Engineer: This site on Tai4, a type VI secretion system amidase immunity protein, mixes greasy side chains with charged and polar ones. A binder has to cover the first kind while leaving the others water or a partner. Ours is a nanobody.

Target sequence: MKIRLLILMLLITSQSWGRQQTPREQAKQMAEAACLFQYEVINSRFTLGFPEEKAIQTSTIILTNYLEKNKKIAGDKFLSSIQRNIISQLRELEVNKEAVQQLKSPPLDFKDKFLSSCNGMKTEQLEAMHVFD

Starting nanobody: EVQLVESGGGLVQPGGSLTLSCAASGSTIKDDLVAWYRQAPGKKRELVAGILPDDDTFYADSVKGRFTISRDNAKNSVYLQMNSLRAEDTAVYYCAVYSYRSPDFAHWGQGTLVTVSS

Backbone model:
């Protein structure tokens, strides 16, 4: 549900970046952006201890820098969409005290494992939705 | 590579004040988030305050209204003004730089001890 709405918003905002790209390349780029943002919000909120508002703010700056460095364009509606989706997920995670405690001191390879798993799963989900490309 | 030096810690009575300094060298920190953390004996390290490149600030609830973080980009430094100090503020205080371009805490200082005791 939330992932599906995020995917639709990403597809709307990514149209100018992917005109010459295959559907899988578009899905991969959108997955990488969404997964980076999700990781940075979790890390900022729970590992770094930032208040929720600041965790989202700093993660948005990081995402914007990532998109700019990779010559991708995202509109304000895209950024607002992924922020709304992650707020709900973040608040569900905050009531899981065992998970929160582990995230305060995550394993050193947590970032790489999270991004790899997230990128693979979201790429497959986004690619599966390209029935009419 | 950035290097951080904290200073200004010491022994102070309850209700007293201290100013901590975090001086950076080797790289400018004007475009980075800088944060103060503290670790009391037997406790986990916790966030105290942070300042963003646009000088927006945030604080832990336990220090709001008593502590003020500020930045002086000309001196490549960040400060923590601590007022109305309490025994529970006793800790080693660390500054850390968080780079948006490489979003890891790149560096931590060695820390400065603040002791609040009667």
């Amino acid at each position: 549900m939330k992932i599906r709405l995020l995917i639709l918003m990403l597809l709307i905002t990514s149209q100018s970046w992917g005109r010459q790209q295959t559907p899988r390349e578009q899905a991969k780029q959108m997955a990488e952006a969404a997964c980076l943002f999700q990781y940075e919000v979790i890390n900022s909120r729970f590992t770094l201890g930032f208040p929720e508002e600041k965790a989202i703010q700093t993660s948005t700056i990081i995402l914007t820098n990532y998109l700019e460095k990779n010559k991708k364009i995202a509109g304000d509606k895209f950024l607002s969409s992924i922020q709304r989706n992650i707020i709900s997920q973040l608040r569900e995670l905050e009531v899981n005290k065992e998970a929160v405690q582990q995230l305060k001191s995550p394993p050193l390879d947590f970032k790489d494992k999270f991004l790899s798993s997230c990128n693979g799963m979201k790429t497959e989900q986004l690619e599966a939705m390209h029935v009419f490309d | 590579e950035v290097q951080l030096v904290e200073s200004g810690g010491g022994l102070v009575q309850p209700g007293g004040s201290l100013t901590l300094s975090c001086a950076a060298s080797g790289s400018t920190i004007k475009d980075d988030l800088v944060a103060w953390y503290r670790q009391a004996p037997g406790k986990k390290r916790e966030l105290v305050a942070g300042i963003l490149p646009d000088d927006d600030t945030f604080y832990a609830d336990s220090v709001k209204g008593r502590f003020t973080i500020s930045r002086d980009n000309a001196k490549n430094s960040v400060y923590l003004q601590m007022n109305s100090l309490r025994a529970e503020d006793t800790a080693v205080y660390y500054c850390a730089v968080y780079s948006y371009r490489s979003p890891d805490f790149a560096h931590w200082g060695q820390g400065t001890l603040v002791t609040v005791s009667s």

Analyst: All structures and outcomes here are computed, not measured. Numbering is sequential along each chain, with no antibody scheme. The nanobody's framework and CDR1 meet the target's L48 and F50, CDR2 lies around K54, and CDR3 reaches the helix bearing I61 and I62. Each mutant is compared with its parent, the best design so far.

Engineer: Will the target be bound less tightly after L52K?

Analyst: Yes, far less tightly, according to the prediction. L52 in CDR2 rests against the target's Q57. The mutant has no reliable pose, so its contacts are unknown, but a new positive charge near the target's K54 may be repelled. Leucine stays.

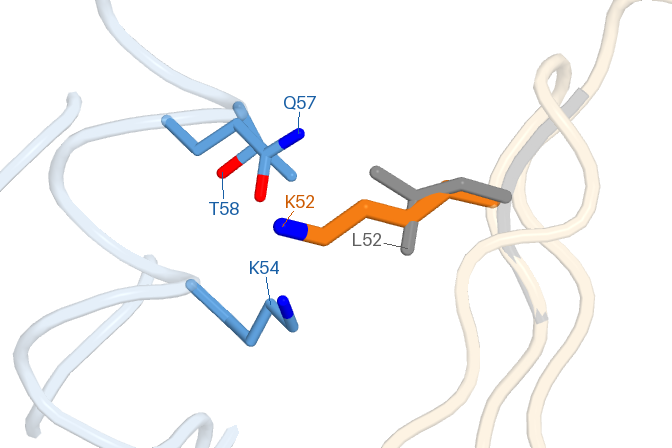
L52K is laid onto the parent's pose, with the old side chain gray, the new one orange and target residues K54, Q57 and T58 blue. Dashes in these pictures mark polar contacts in a single prediction; a bond that most other predictions lack is treated as absent in the text.

Engineer: Does F58L push the binder's affinity up or down?

Analyst: Down, by a large predicted margin. F58, also in CDR2, lies against the target's F50, P51 and K54. With leucine, no convincing complex emerges. Both residues are hydrophobic, which suggests that this patch needs the broad, flat face of a ring. The parent stands.

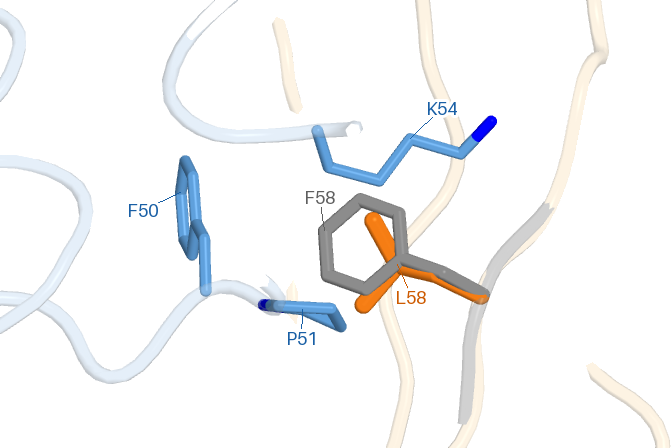
F58L is overlaid on the parent's pose beside target residues F50, P51 and K54.

Engineer: Does F58Y favour or disfavour binding?

Analyst: It strongly disfavours modelled binding and is dropped. Tyrosine preserves the ring that meets the target's F50, P51 and K54, yet the nanobody cannot be placed with confidence. The only addition is a hydroxyl, which may crowd the target's loop or lose water without finding a hydrogen-bond partner.

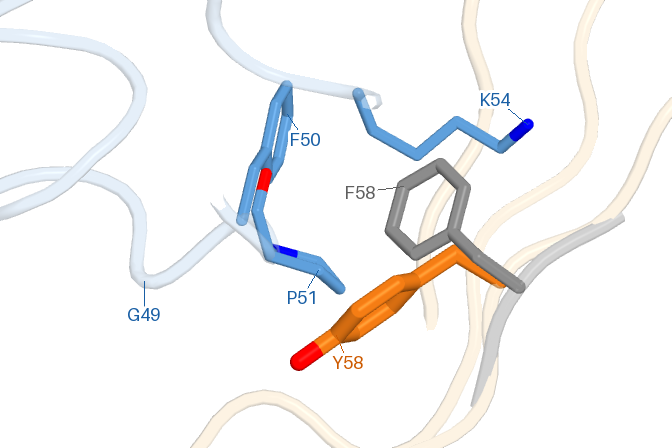
F58Y is overlaid on the parent's pose beside target residues G49, F50, P51 and K54.

Engineer: Will Y98Q loosen the hold on the target?

Analyst: Yes, the predicted hold is weaker. Y98 in CDR3 touches the target's L48 and I62, whereas glutamine reaches only I62. Elsewhere, the binder's Y100 gains a backbone hydrogen bond to target N65, and its D104 a salt bridge to target K111. These apparently do not make up for a smaller, polar side chain in a greasy spot, so tyrosine stays.

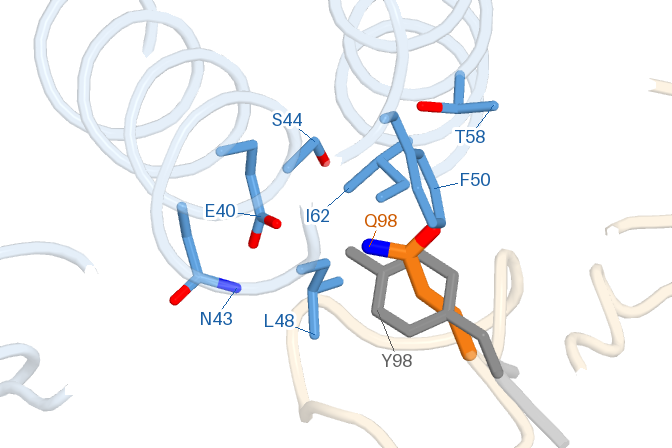
Y98Q is shown with target residues including E40, L48 and I62.

Engineer: Which way does Y98E move affinity?

Analyst: Sharply down in the prediction, so it is discarded. Tyrosine's contacts with the target's L48 and I62 give way to an uncertain pose. Burying a carboxylate there is probably costly, and the target's nearby E40 could repel it.

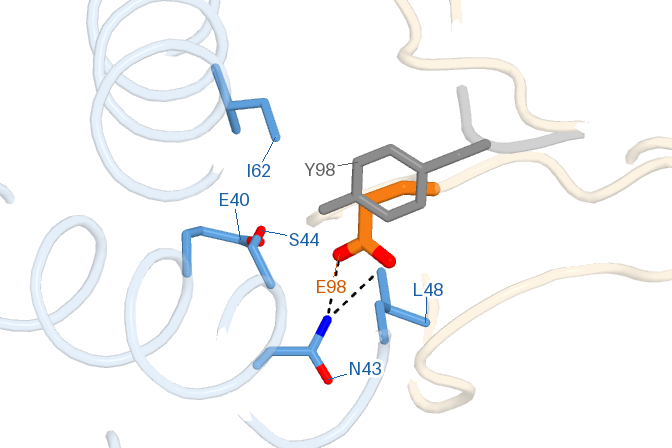
Y98E is shown with target residues including E40, N43, L48 and I62.

Engineer: Comment on whether F58S/Y98F/D104S favours binding.

Analyst: It heavily disfavours computed binding, and the parent stands. F58S removes the ring facing target F50, P51 and K54. Y98F takes the hydroxyl off the ring beside target L48 and I62, while D104S alters a CDR3 residue with no lasting contact. No dependable pose results. Losing the ring at 58 is a plausible cause, but the three effects cannot be separated.

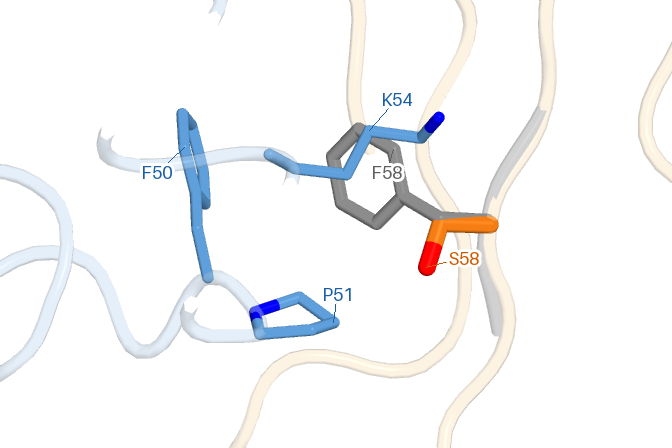
F58S is overlaid on the parent's pose beside target residues F50, P51 and K54.

Engineer: Will the target be held less tightly after R101Y?

Analyst: No, it is predicted to be held more tightly. Arginine at this CDR3 position has no consistent partner, whereas tyrosine settles against the target's N65. A fairly rigid ring may offer that helix a better packing surface than a flexible, charged chain does. This mutant becomes the parent.

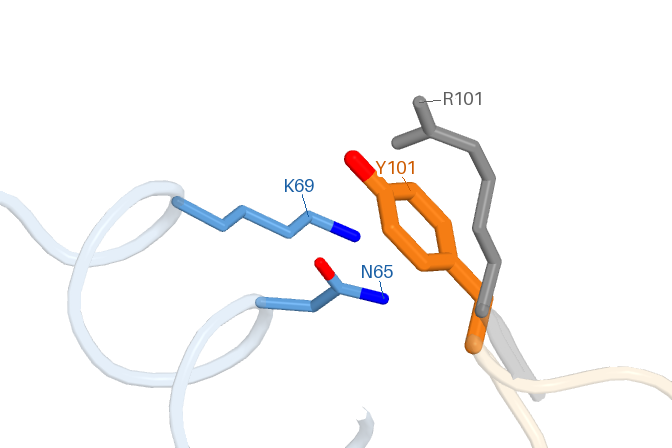
R101Y is shown with target residues N65 and K69.

Engineer: On this parent, does F58Y send affinity up or down?

Analyst: Predicted affinity goes far down again. Phenylalanine fits against the target's F50, P51 and K54, but tyrosine leaves no trustworthy pose. The new CDR3 contact evidently cannot offset the hydroxyl, so F58 remains.

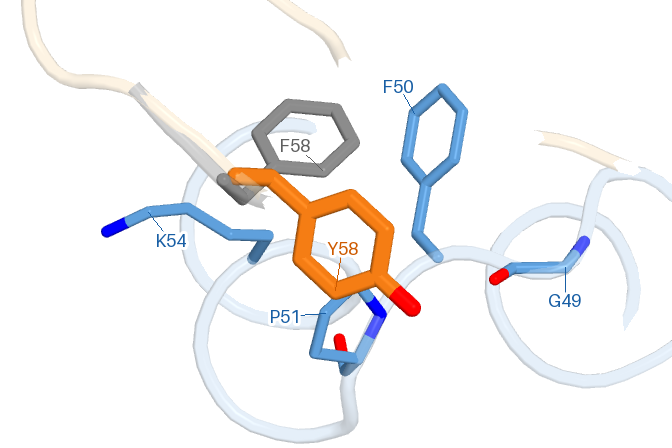
F58Y is overlaid on the current parent's pose beside target residues G49, F50, P51 and K54.

Engineer: Is F58R/Y100F/F105V favourable or unfavourable for binding?

Analyst: Very unfavourable, as modelled, and it is not kept. Arginine brings a positive charge to the patch of target F50, P51 and K54. In CDR3, Y100F removes a hydroxyl from the ring on target T58 and I61, and F105V shrinks the side chain covering target L48 and F50. The mutant's placement is unresolved, and no single substitution can be blamed.

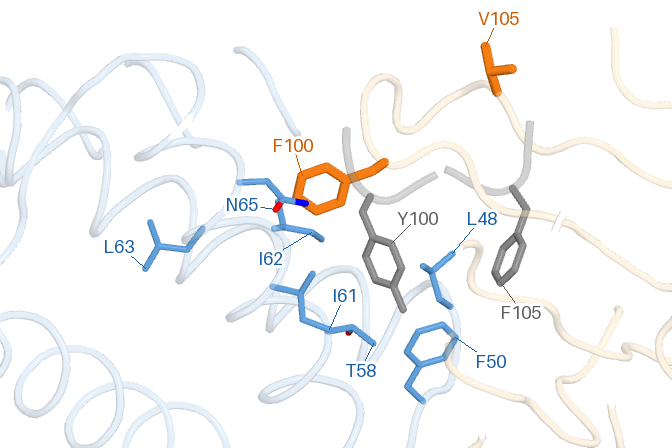
Y100F/F105V is overlaid on the parent's pose among target residues including L48, F50, T58 and I61.

Engineer: Will binding be weaker after Y100L?

Analyst: No, it is expected to be stronger. Tyrosine lies on the target's T58 and I61, while leucine nestles against I61 and I62, with a backbone hydrogen bond to N65. The smaller, branched side chain may fit the two isoleucines better.

The surroundings shift too. Binder L33 gains contact with target T58, binder Y37 with target L48, and binder Y98 hydrogen-bonds to target E40. Meanwhile Y98 loses target F50, and binder F105 leaves both L48 and F50, so the benefit may reflect a wider resettling. Y100L is carried forward.

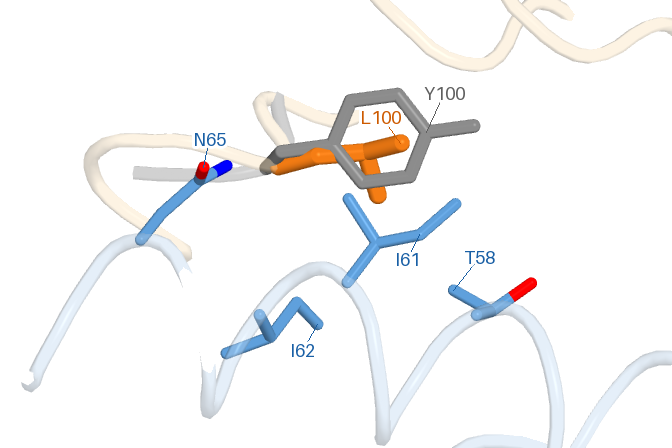
Y100L is shown with target residues T58, I61, I62 and N65.

Engineer: Does D56N/Y98L/Y101R raise or lower affinity?

Analyst: Neither, it seems, as the prediction is about level. In CDR2, D56N trades a salt bridge with target K54 for a hydrogen bond. Y98L gives up the hydrogen bond to target E40 and the packing on L48 and I62, only grazing L48 and T58. Arginine at 101 touches target N65, as tyrosine does. The contacts do not explain why these losses cost so little. The parent is retained.

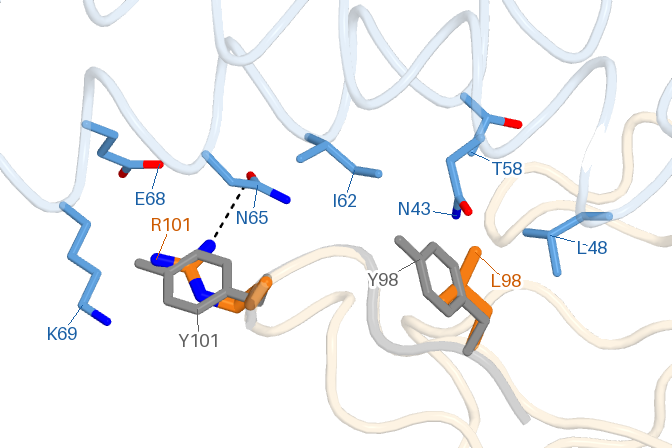
Y98L/Y101R is shown with target residues including L48, T58, I62 and N65.

Engineer: Comment on whether L52F/F58W/S102Y favours or disfavours binding.

Analyst: It favours predicted binding and becomes the parent. Where leucine at 52 meets only the target's Q57, phenylalanine spans K54, Q57, T58 and I61. Tryptophan at 58 keeps the contacts with target F50, P51 and K54. In CDR3, S102Y turns a glancing touch on target K69 into packing.

Binder Y101 also gains packing and a backbone hydrogen bond with K69, and binder F105 reaches target L108. Larger rings plausibly cover more of the helix, including its lysines' hydrocarbon stems, though this mutant alone cannot apportion credit.

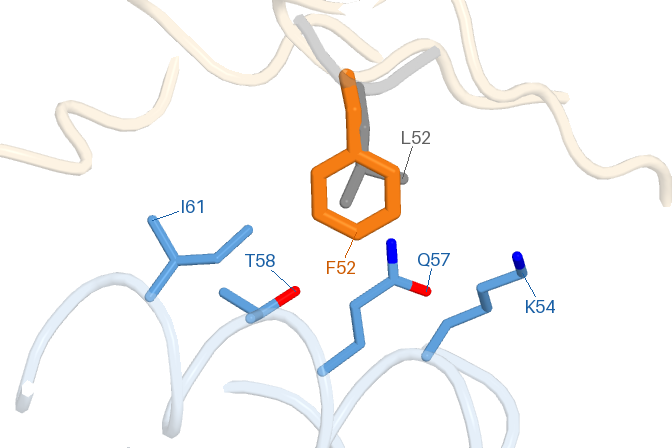
L52F is shown with target residues K54, Q57, T58 and I61.

Engineer: Will the target be bound less tightly after D56I/Y98W/Y101W?

Analyst: Yes, much less tightly in the prediction, so the parent stays. There, D56 forms a salt bridge with target K54 and a hydrogen bond with Q57, neither of which an isoleucine side chain can make. Binder Y98 hydrogen-bonds to target E40 and N43 and touches L48, while Y101 lies along target N65 and K69. The mutant has no credible pose. Lost polar bonds or crowding by the tryptophans could each contribute.

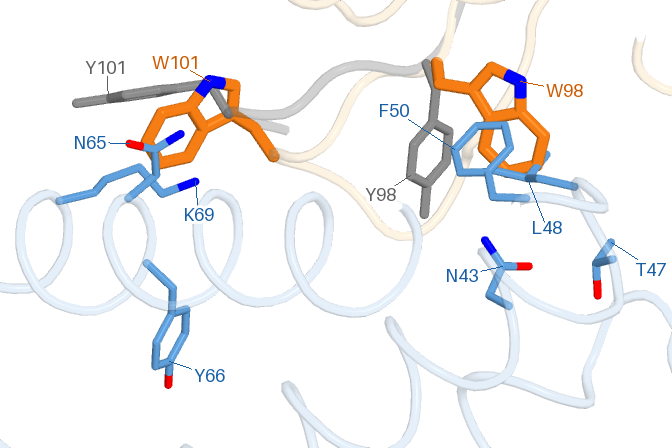
Y98W/Y101W is overlaid on the parent's pose among target residues including N43, L48, N65 and K69.

Engineer: What is your opinion of W58F: affinity up or down?

Analyst: Neither direction, it seems, for computed affinity. Both rings cover the target's F50, P51 and K54. Binder D104 gains a salt bridge to target K111, and framework K44 no longer sits near the like charge of target K104. Against that, binder Y98 loses its bond to target N43, and Y102 its contact with target K69.

The parent keeps tryptophan, but the tie suggests that its earlier gain comes from L52F, S102Y or both.

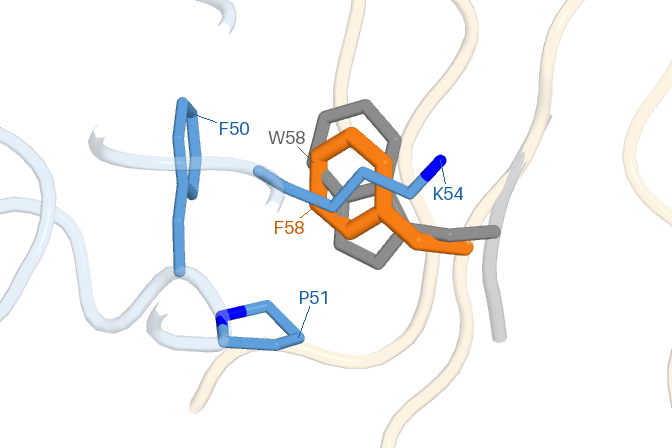
W58F is shown with target residues F50, P51 and K54.

Engineer: Does Y98T/L100H/A106E help or hinder binding?

Analyst: It greatly hinders modelled binding and is set aside. Threonine is probably too short to replace tyrosine against target E40, N43 and L48. Histidine puts a polar ring where leucine meets target I61 and I62, and glutamate adds charge where CDR3's A106 just brushes target L48. With no reliable pose and three substitutions together, the cause stays uncertain.

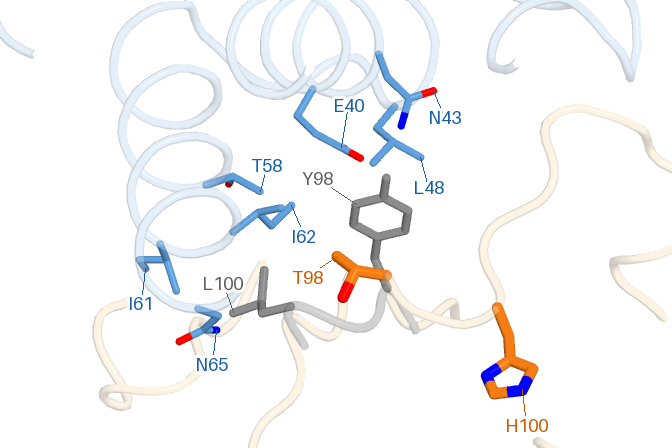
Y98T/L100H is overlaid on the parent's pose among target residues including E40, L48, I61 and I62.

Engineer: Which design is best overall?

Analyst: The one carrying L52F/F58W/Y100L/R101Y/S102Y, which is predicted to bind far better than the start, with a confidently modelled interface.

Final nanobody: EVQLVESGGGLVQPGGSLTLSCAASGSTIKDDLVAWYRQAPGKKRELVAGIFPDDDTWYADSVKGRFTISRDNAKNSVYLQMNSLRAEDTAVYYCAVYSLYYPDFAHWGQGTLVTVSS

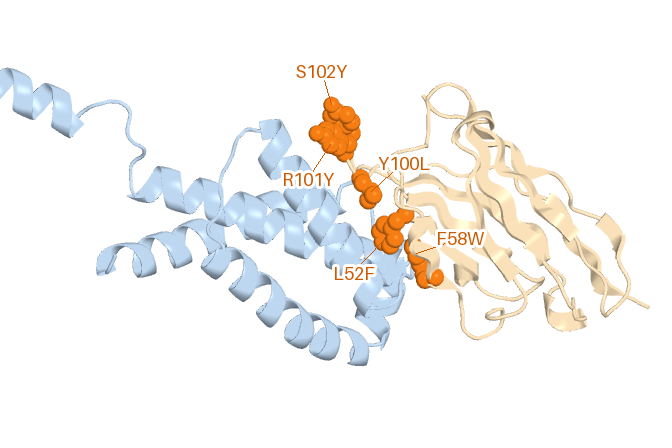
The whole final complex is shown with the target pale blue, the binder pale orange and the side chains that differ from the start as orange spheres.

Engineer: What does this target want from a binder?

Analyst: The predictions favour phenylalanine or tryptophan at binder position 58, over the target's F50, P51 and K54, and a hydrophobic residue at 52, near Q57. In CDR3 they favour leucine at 100 against target I61 and I62, with tyrosines at 101 and perhaps 102 along N65 and K69. Binder L33, Y37 and L47 cover target L48 and F50, though they are never varied.

Tyrosine at 98 combines packing on target L48 with hydrogen bonds to E40 and N43, and aspartate at 56 pairs with target K54. Neither looks indispensable, since leucine and asparagine, respectively, are tolerated in one combined mutant.

The predictions argue against lysine at 52, leucine or tyrosine at 58, and glutamine or especially glutamate at 98. Overall, they favour well-fitted nonpolar surfaces, with polar groups placed where they can find a partner.